Interviewer: What surface does this 93-residue minibinder cover on its target, a Myb-like domain-containing protein from Aphanomyces invadans?

The target is: MSEQDEAIRRKKTAFRFSVSADIDLLKEVVMIAPFEAAYGQTGAGWEGICEHMRVSHGDTLTTASCRKRFDDLYSAFKKATLKALRASGTEEEYQERDQLLQGISDMVL

The starting binder is: MSFLYDIALRIYLEFKRLARQPALSPEELRAALRRVRRAFERLQRLVERMAERGLISEDEAEDIGEAIDRYYRELSRLVDELERRRERRRRRR

The two are predicted to dock like this:
């Protein structure tokens, strides 16, 4: 399979994070805590998170996309710009996303 | 709060699926149980901080904490039972 075919496949089937998917990702971060991984094992933690995410959200998810989404969510949370990361979701789901990010921030600090 | 119970249940179920693997050594099983204990401890810290922030009531925090404790006790008992079964198989002739 060529690189062009993979790029086309990614564009057609690229996973888009809803607020519900953000919540599932953040739950996995709490469970696996890649930021608490032993030296050299952070990547394995993120691979485990992505494997779990694929069960609920399909095989188009990549470890890189999960990690990037978390970094974006956490950065936006710290800058108080989380509203700019609009996704399909209910007000209750936005509140849960905020609560999870607050809890993760408390754990990291 | 439903997502706190969901996380607790996911930790519990993930370990039970792992424990069914026949090739898992006693050392691997105990290491997995230690990882589960750390995950439950992280969840307890999350619960406590949410209660401190007023996002859940003290009664809810207590209920969730009791569920987490019960899940961990059940998994610890499962590990003890699996080790006992291995001891019995070692002694069979």
């Amino acid at each position: 399979m060529s690189e062009q075919d993979e790029a086309i496949r990614r564009k057609k089937t690229a996973f888009r994070f809803s607020v519900s998917a953000d919540i599932d990702l953040l739950k996995e971060v709490v469970m696996i805590a890649p930021f608490e991984a032993a030296y050299g094992q952070t990547g394995a933690g993120w691979e485990g998170i992505c494997e779990h995410m694929r069960v609920s959200h399909g095989d188009t998810l990549t470890t890189a996309s999960c990690r990037k989404r978390f970094d974006d969510l956490y950065s936006a949370f710290k800058k108080a710009t989380l509203k700019a990361l609009r996704a399909s979701g209910t007000e209750e789901e936005y509140q849960e996303r905020d609560q999870l990010l607050q809890g993760i921030s408390d754990m990291v600090l | 709060m439903s997502f706190l119970y969901d996380i607790a249940l996911r930790i519990y179920l993930e370990f039970k699926r792992l424990a069914r693997q026949p090739a898992l050594s006693p050392e691997e099983l105990r290491a997995a149980l230690r990882r589960v204990r750390r995950a439950f401890e992280r969840l307890q810290r999350l619960v406590e901080r949410m209660a401190e922030r007023g996002l859940i009531s003290e009664d809810e925090a207590e209920d969730i904490g009791e569920a987490i404790d019960r899940y961990y006790r059940e998994l610890s008992r499962l590990v003890d039972e699996l080790e006992r079964r291995r001891e019995r198989r070692r002694r069979r002739r």

Designer: It covers a mostly helical patch, running roughly from D24 to E36 and from E96 to M107, with H52 alongside. The patch mixes charged and hydrophobic side chains, and two binder helices lie against it. Every structure and outcome here is computed, and none is measured.

Interviewer: What happens with R53→Q?

Designer: R53, on binder helix 2, rests against target Q102 and forms a salt bridge with D106. Computed binding goes down sharply. The mutant has no reliable placement on the target, possibly because neutral glutamine cannot maintain the charge pair.

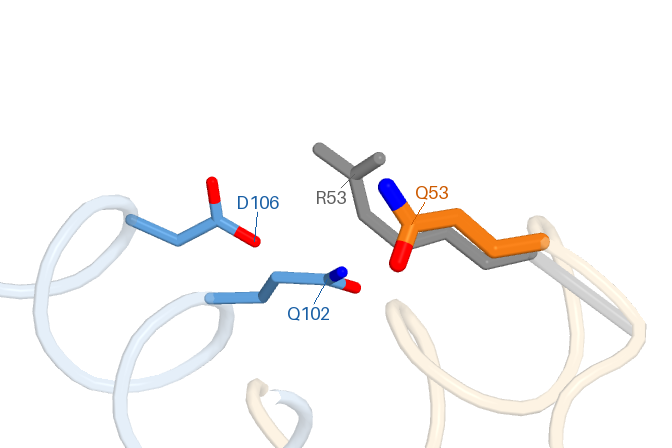
R53→Q is shown with target Q102 and D106, the old side chain in gray, the new one in orange and target residues in blue. Only one of the repeated predictions is pictured each time, with dashes for its possible hydrogen bonds; the text follows the consensus of the predictions, so the two can differ.

Interviewer: And L46→M, on the same helix?

Designer: Binder L46 touches target V30, G103 and M107. The modelled interface improves, and this mutant becomes the running best. Methionine keeps those partners and also reaches L100, although binder R49 loses its hydrogen bond to the backbone of target D106. A longer, flexible chain probably fits this hydrophobic patch better.

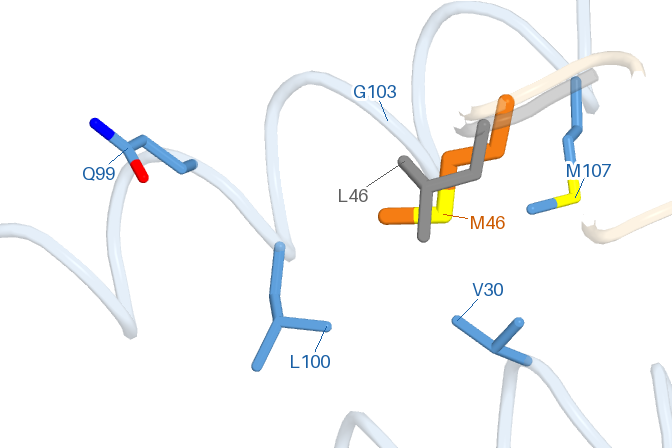
L46→M is shown with target V30, Q99, L100, G103 and M107.

Interviewer: How does R10→Y fare?

Designer: R10, on binder helix 1, pairs with target E28 and leans on M31. The mutant is predicted to bind more weakly than the running best. Tyrosine touches both residues and hydrogen-bonds to E28 and H52, but these neutral interactions seem a poor substitute for a salt bridge.

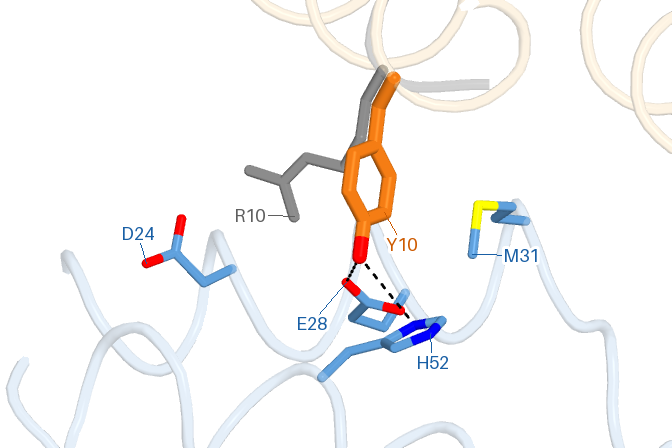
R10→Y is shown with target D24, E28, M31 and H52.

Interviewer: What about S2→R?

Designer: S2, at the start of binder helix 1, has no lasting contact with the target. Computed binding is essentially unchanged. Arginine finds no partner either, which likely explains the result, and serine stays.

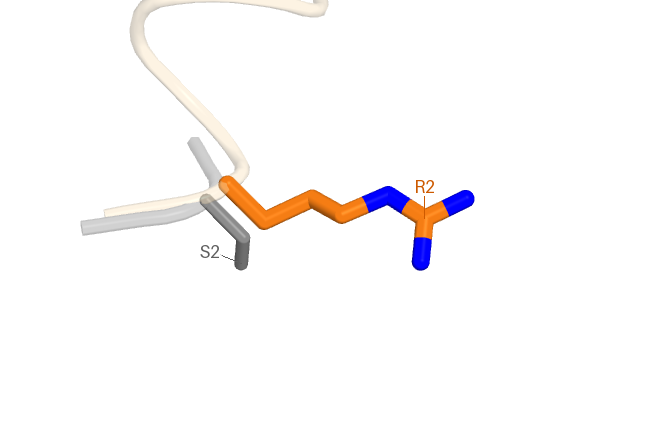
S2→R is shown, with no target residue close enough to draw.

Interviewer: What do R10→L and R49→N do together?

Designer: Binder R10 contacts target E28 and M31, while R49, on helix 2, only grazes target D106. The modelled interface deteriorates severely, leaving no dependable bound arrangement. Losing the R10 charge is a plausible cause, but the two mutations' effects cannot be separated.

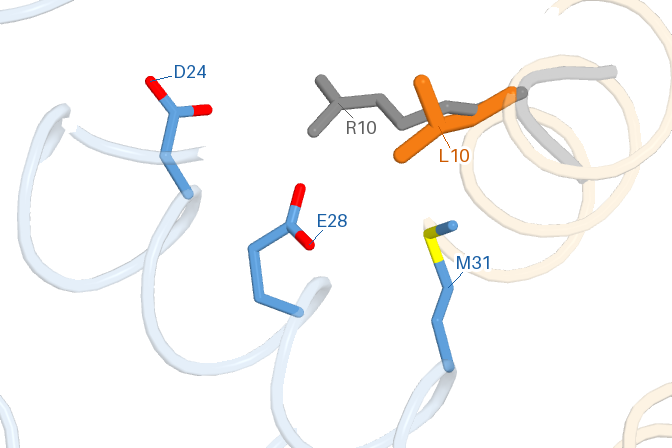
R10→L is shown with target D24, E28 and M31, with the mutant laid onto the earlier design's pose.

Interviewer: And R49→E alone?

Designer: It replaces that same light touch between binder R49 and target D106. Computed binding goes down. Glutamate lies against D106, putting negative charges together, and binder M46 loses contact with target M107. Repulsion is the likely reason, so even a marginal position can be sensitive to charge.

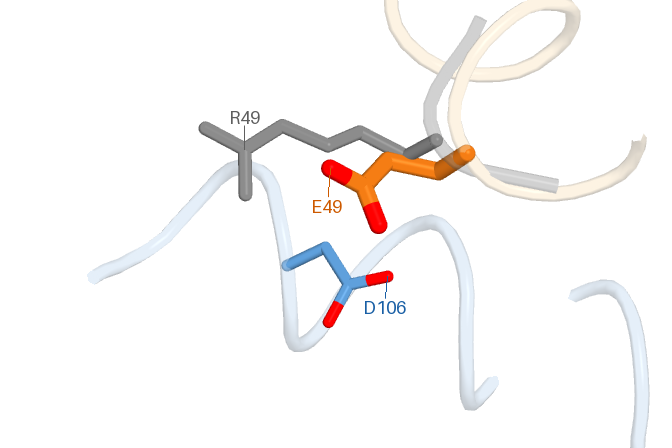
R49→E is shown with target D106.

Interviewer: What comes of R53→N?

Designer: In the running best, binder R53 still meets target Q102 and D106. This mutant is predicted to bind more weakly. Asparagine makes no sustained contact, presumably because it is short and has no charge to attract D106.

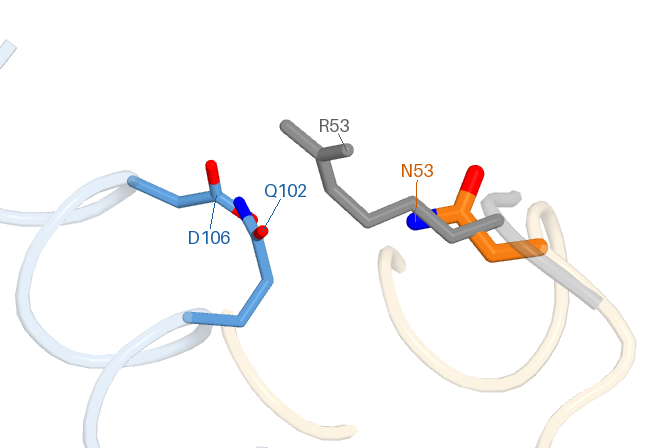
R53→N is shown with target Q102 and D106.

Interviewer: And R53→H?

Designer: The starting point is again the binder arginine's contact with target Q102 and its salt bridge to D106. Computed binding goes down steeply. Histidine merely brushes both, and binder R42 loses its hydrogen bond to the backbone of target V30. Being mostly neutral, histidine probably cannot replace the charge pair. The contacts do not clearly explain why asparagine costs less than histidine or glutamine.

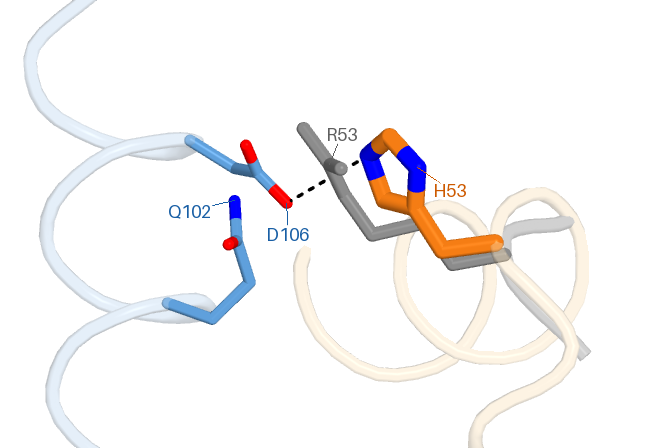
R53→H is shown with target Q102 and D106.

Interviewer: How about I7→Y?

Designer: I7, on binder helix 1, nestles against target K27 and V30. The modelled interface deteriorates greatly. No trustworthy placement emerges, so the new contacts are unknown, but the aromatic ring may be too bulky for the space isoleucine fills.

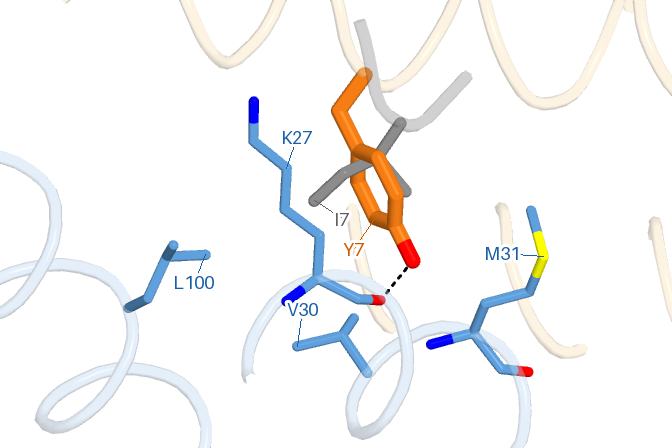
I7→Y is shown with target K27, V30, M31 and L100.

Interviewer: What happens when M46→L comes with R53→E?

Designer: Binder M46 touches target V30, L100, G103 and M107, and binder R53 engages Q102 and D106. The mutant is predicted to bind far more weakly, and its position on the target is uncertain. It restores the less favored leucine and puts an acid where it could repel D106. Both may contribute, in unknown shares.

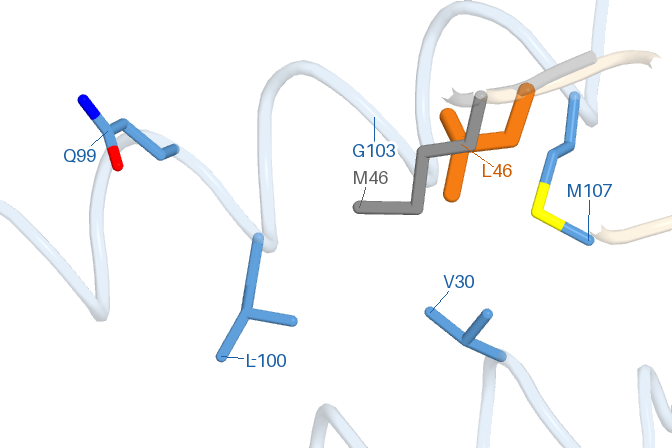
M46→L is shown with target V30, Q99, L100, G103 and M107.

Interviewer: And I11→T with S25→T?

Designer: I11, on binder helix 1, sits against target M31, while S25, in a binder loop, has no regular partner on the target. Computed binding goes up, and both mutations join M46 in the running best. T11 only skims M31, and T25 stays unengaged. These contacts do not explain the gain, and neither mutation can take the credit alone.

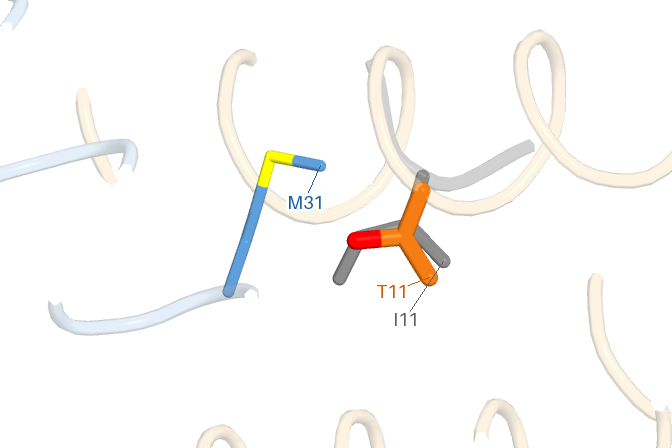
I11→T is shown with target M31.

Interviewer: What does R10→T do on that background?

Designer: Binder R10 here forms salt bridges with target D24 and E28 and touches M31, despite lying near the positive K27. The modelled interface deteriorates drastically, with no credible bound arrangement. Every replacement at this position removes the charge and fares worse, which suggests that the acidic pair favors a long, positive side chain.

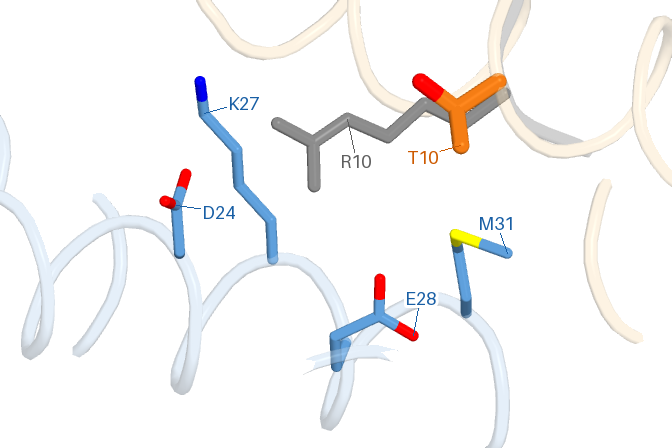
R10→T is shown with target D24, K27, E28 and M31, with the mutant laid onto the earlier design's pose.

Interviewer: What about E14→R?

Designer: E14, a turn further along binder helix 1, rests on target H52. The mutant is predicted to bind more tightly and becomes the running best. Arginine keeps that contact, hydrogen-bonds to H52, lies along M31 and forms a salt bridge with E28. Reversing the charge probably suits the acidic neighborhood, while the arginine's hydrocarbon stem can cover the methionine.

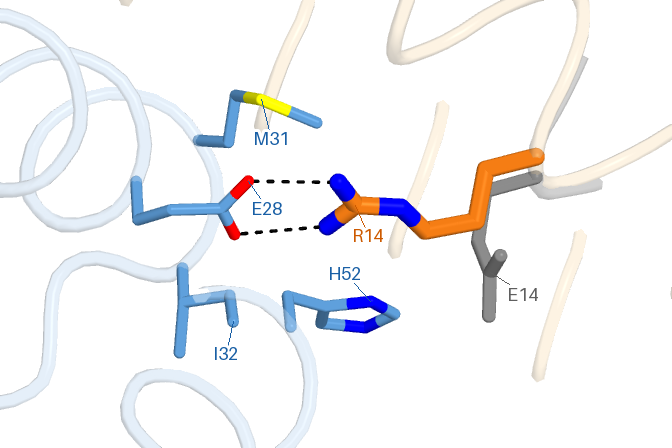
E14→R is shown with target E28, M31, I32 and H52.

Interviewer: And R14→Y?

Designer: Binder R14 has those contacts with target E28, M31 and H52. With tyrosine, computed binding goes down, so arginine stays. The ring still touches M31 and H52, but the salt bridge and hydrogen bond disappear. Elsewhere, binder R10 shifts its packing from target M31 to K27, binder T11 settles against M31, and binder R42 loses its hydrogen bond to the V30 backbone. Packing alone apparently cannot match arginine's polar interactions.

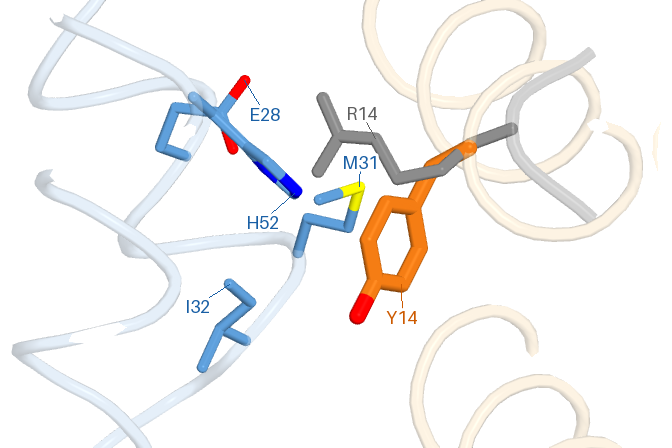
R14→Y is shown with target E28, M31, I32 and H52.

Interviewer: How does L13→E turn out?

Designer: L13, also on binder helix 1, makes no consistent contact with the target. The modelled interface holds about level. Glutamate makes none either, so its charge probably lies too far away to matter, and leucine is retained.

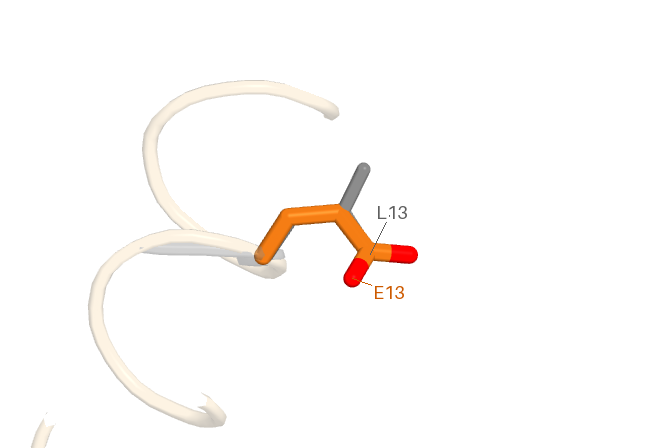
L13→E is shown, with no target residue near enough to draw.

Interviewer: And M1→F?

Designer: M1, at the binder's tip, touches target Q99. Computed binding stays about the same. Phenylalanine has no stable contact, suggesting that this touch contributes little, and the running best keeps methionine.

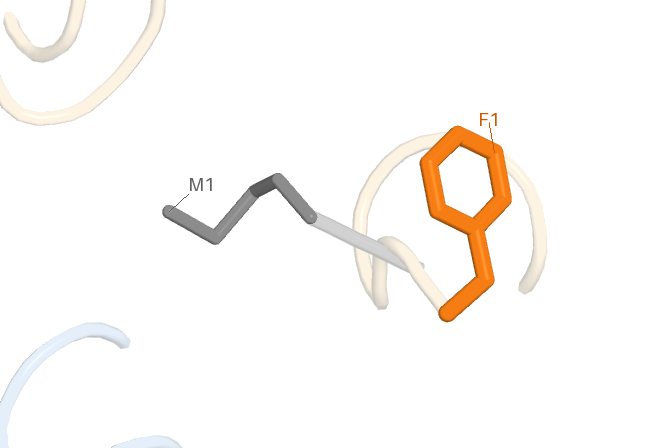
M1→F is shown with the old binder laid onto the new pose and no target residue close enough to draw.

Interviewer: Which design is best overall?

Designer: The one carrying L46→M, I11→T, S25→T and E14→R. It is predicted to bind far more tightly than the starting binder, and its interface is modelled with confidence.

Its sequence is: MSFLYDIALRTYLRFKRLARQPALTPEELRAALRRVRRAFERLQRMVERMAERGLISEDEAEDIGEAIDRYYRELSRLVDELERRRERRRRRR

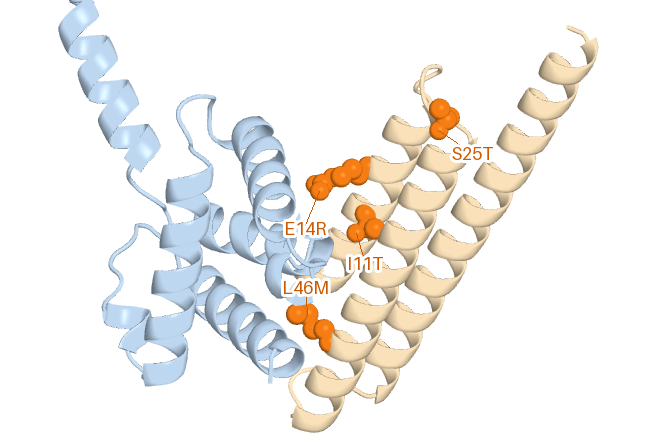
The whole final complex is shown with the target in pale blue, the binder in pale orange and side chains that differ from the start as orange spheres.

Interviewer: What does this target want from a binder?

Designer: The predictions favor long, positive side chains that reach the target's acids around a hydrophobic center. Binder R10 pairs with target D24 and E28, R14 with E28, and R53 with D106, and arginine does best among the residues tried at each. In the center, they favor flexible methionine at binder position 46, against target V30, G103 and M107, and isoleucine over tyrosine at position 7. The threonines at 11 and 25 are supported only as a pair.

Other modelled contacts are untested by mutation. Binder F3 lies against target E96, Q99 and L100, and binder D6 pairs with K27. Binder R42 and R45 pair with target E36, and R42 also hydrogen-bonds to the backbone of V30 and M31.

The predictions argue against neutral replacements for the arginines at binder positions 10, 14 and 53, an acid facing target D106, and a bulky ring at binder position 7.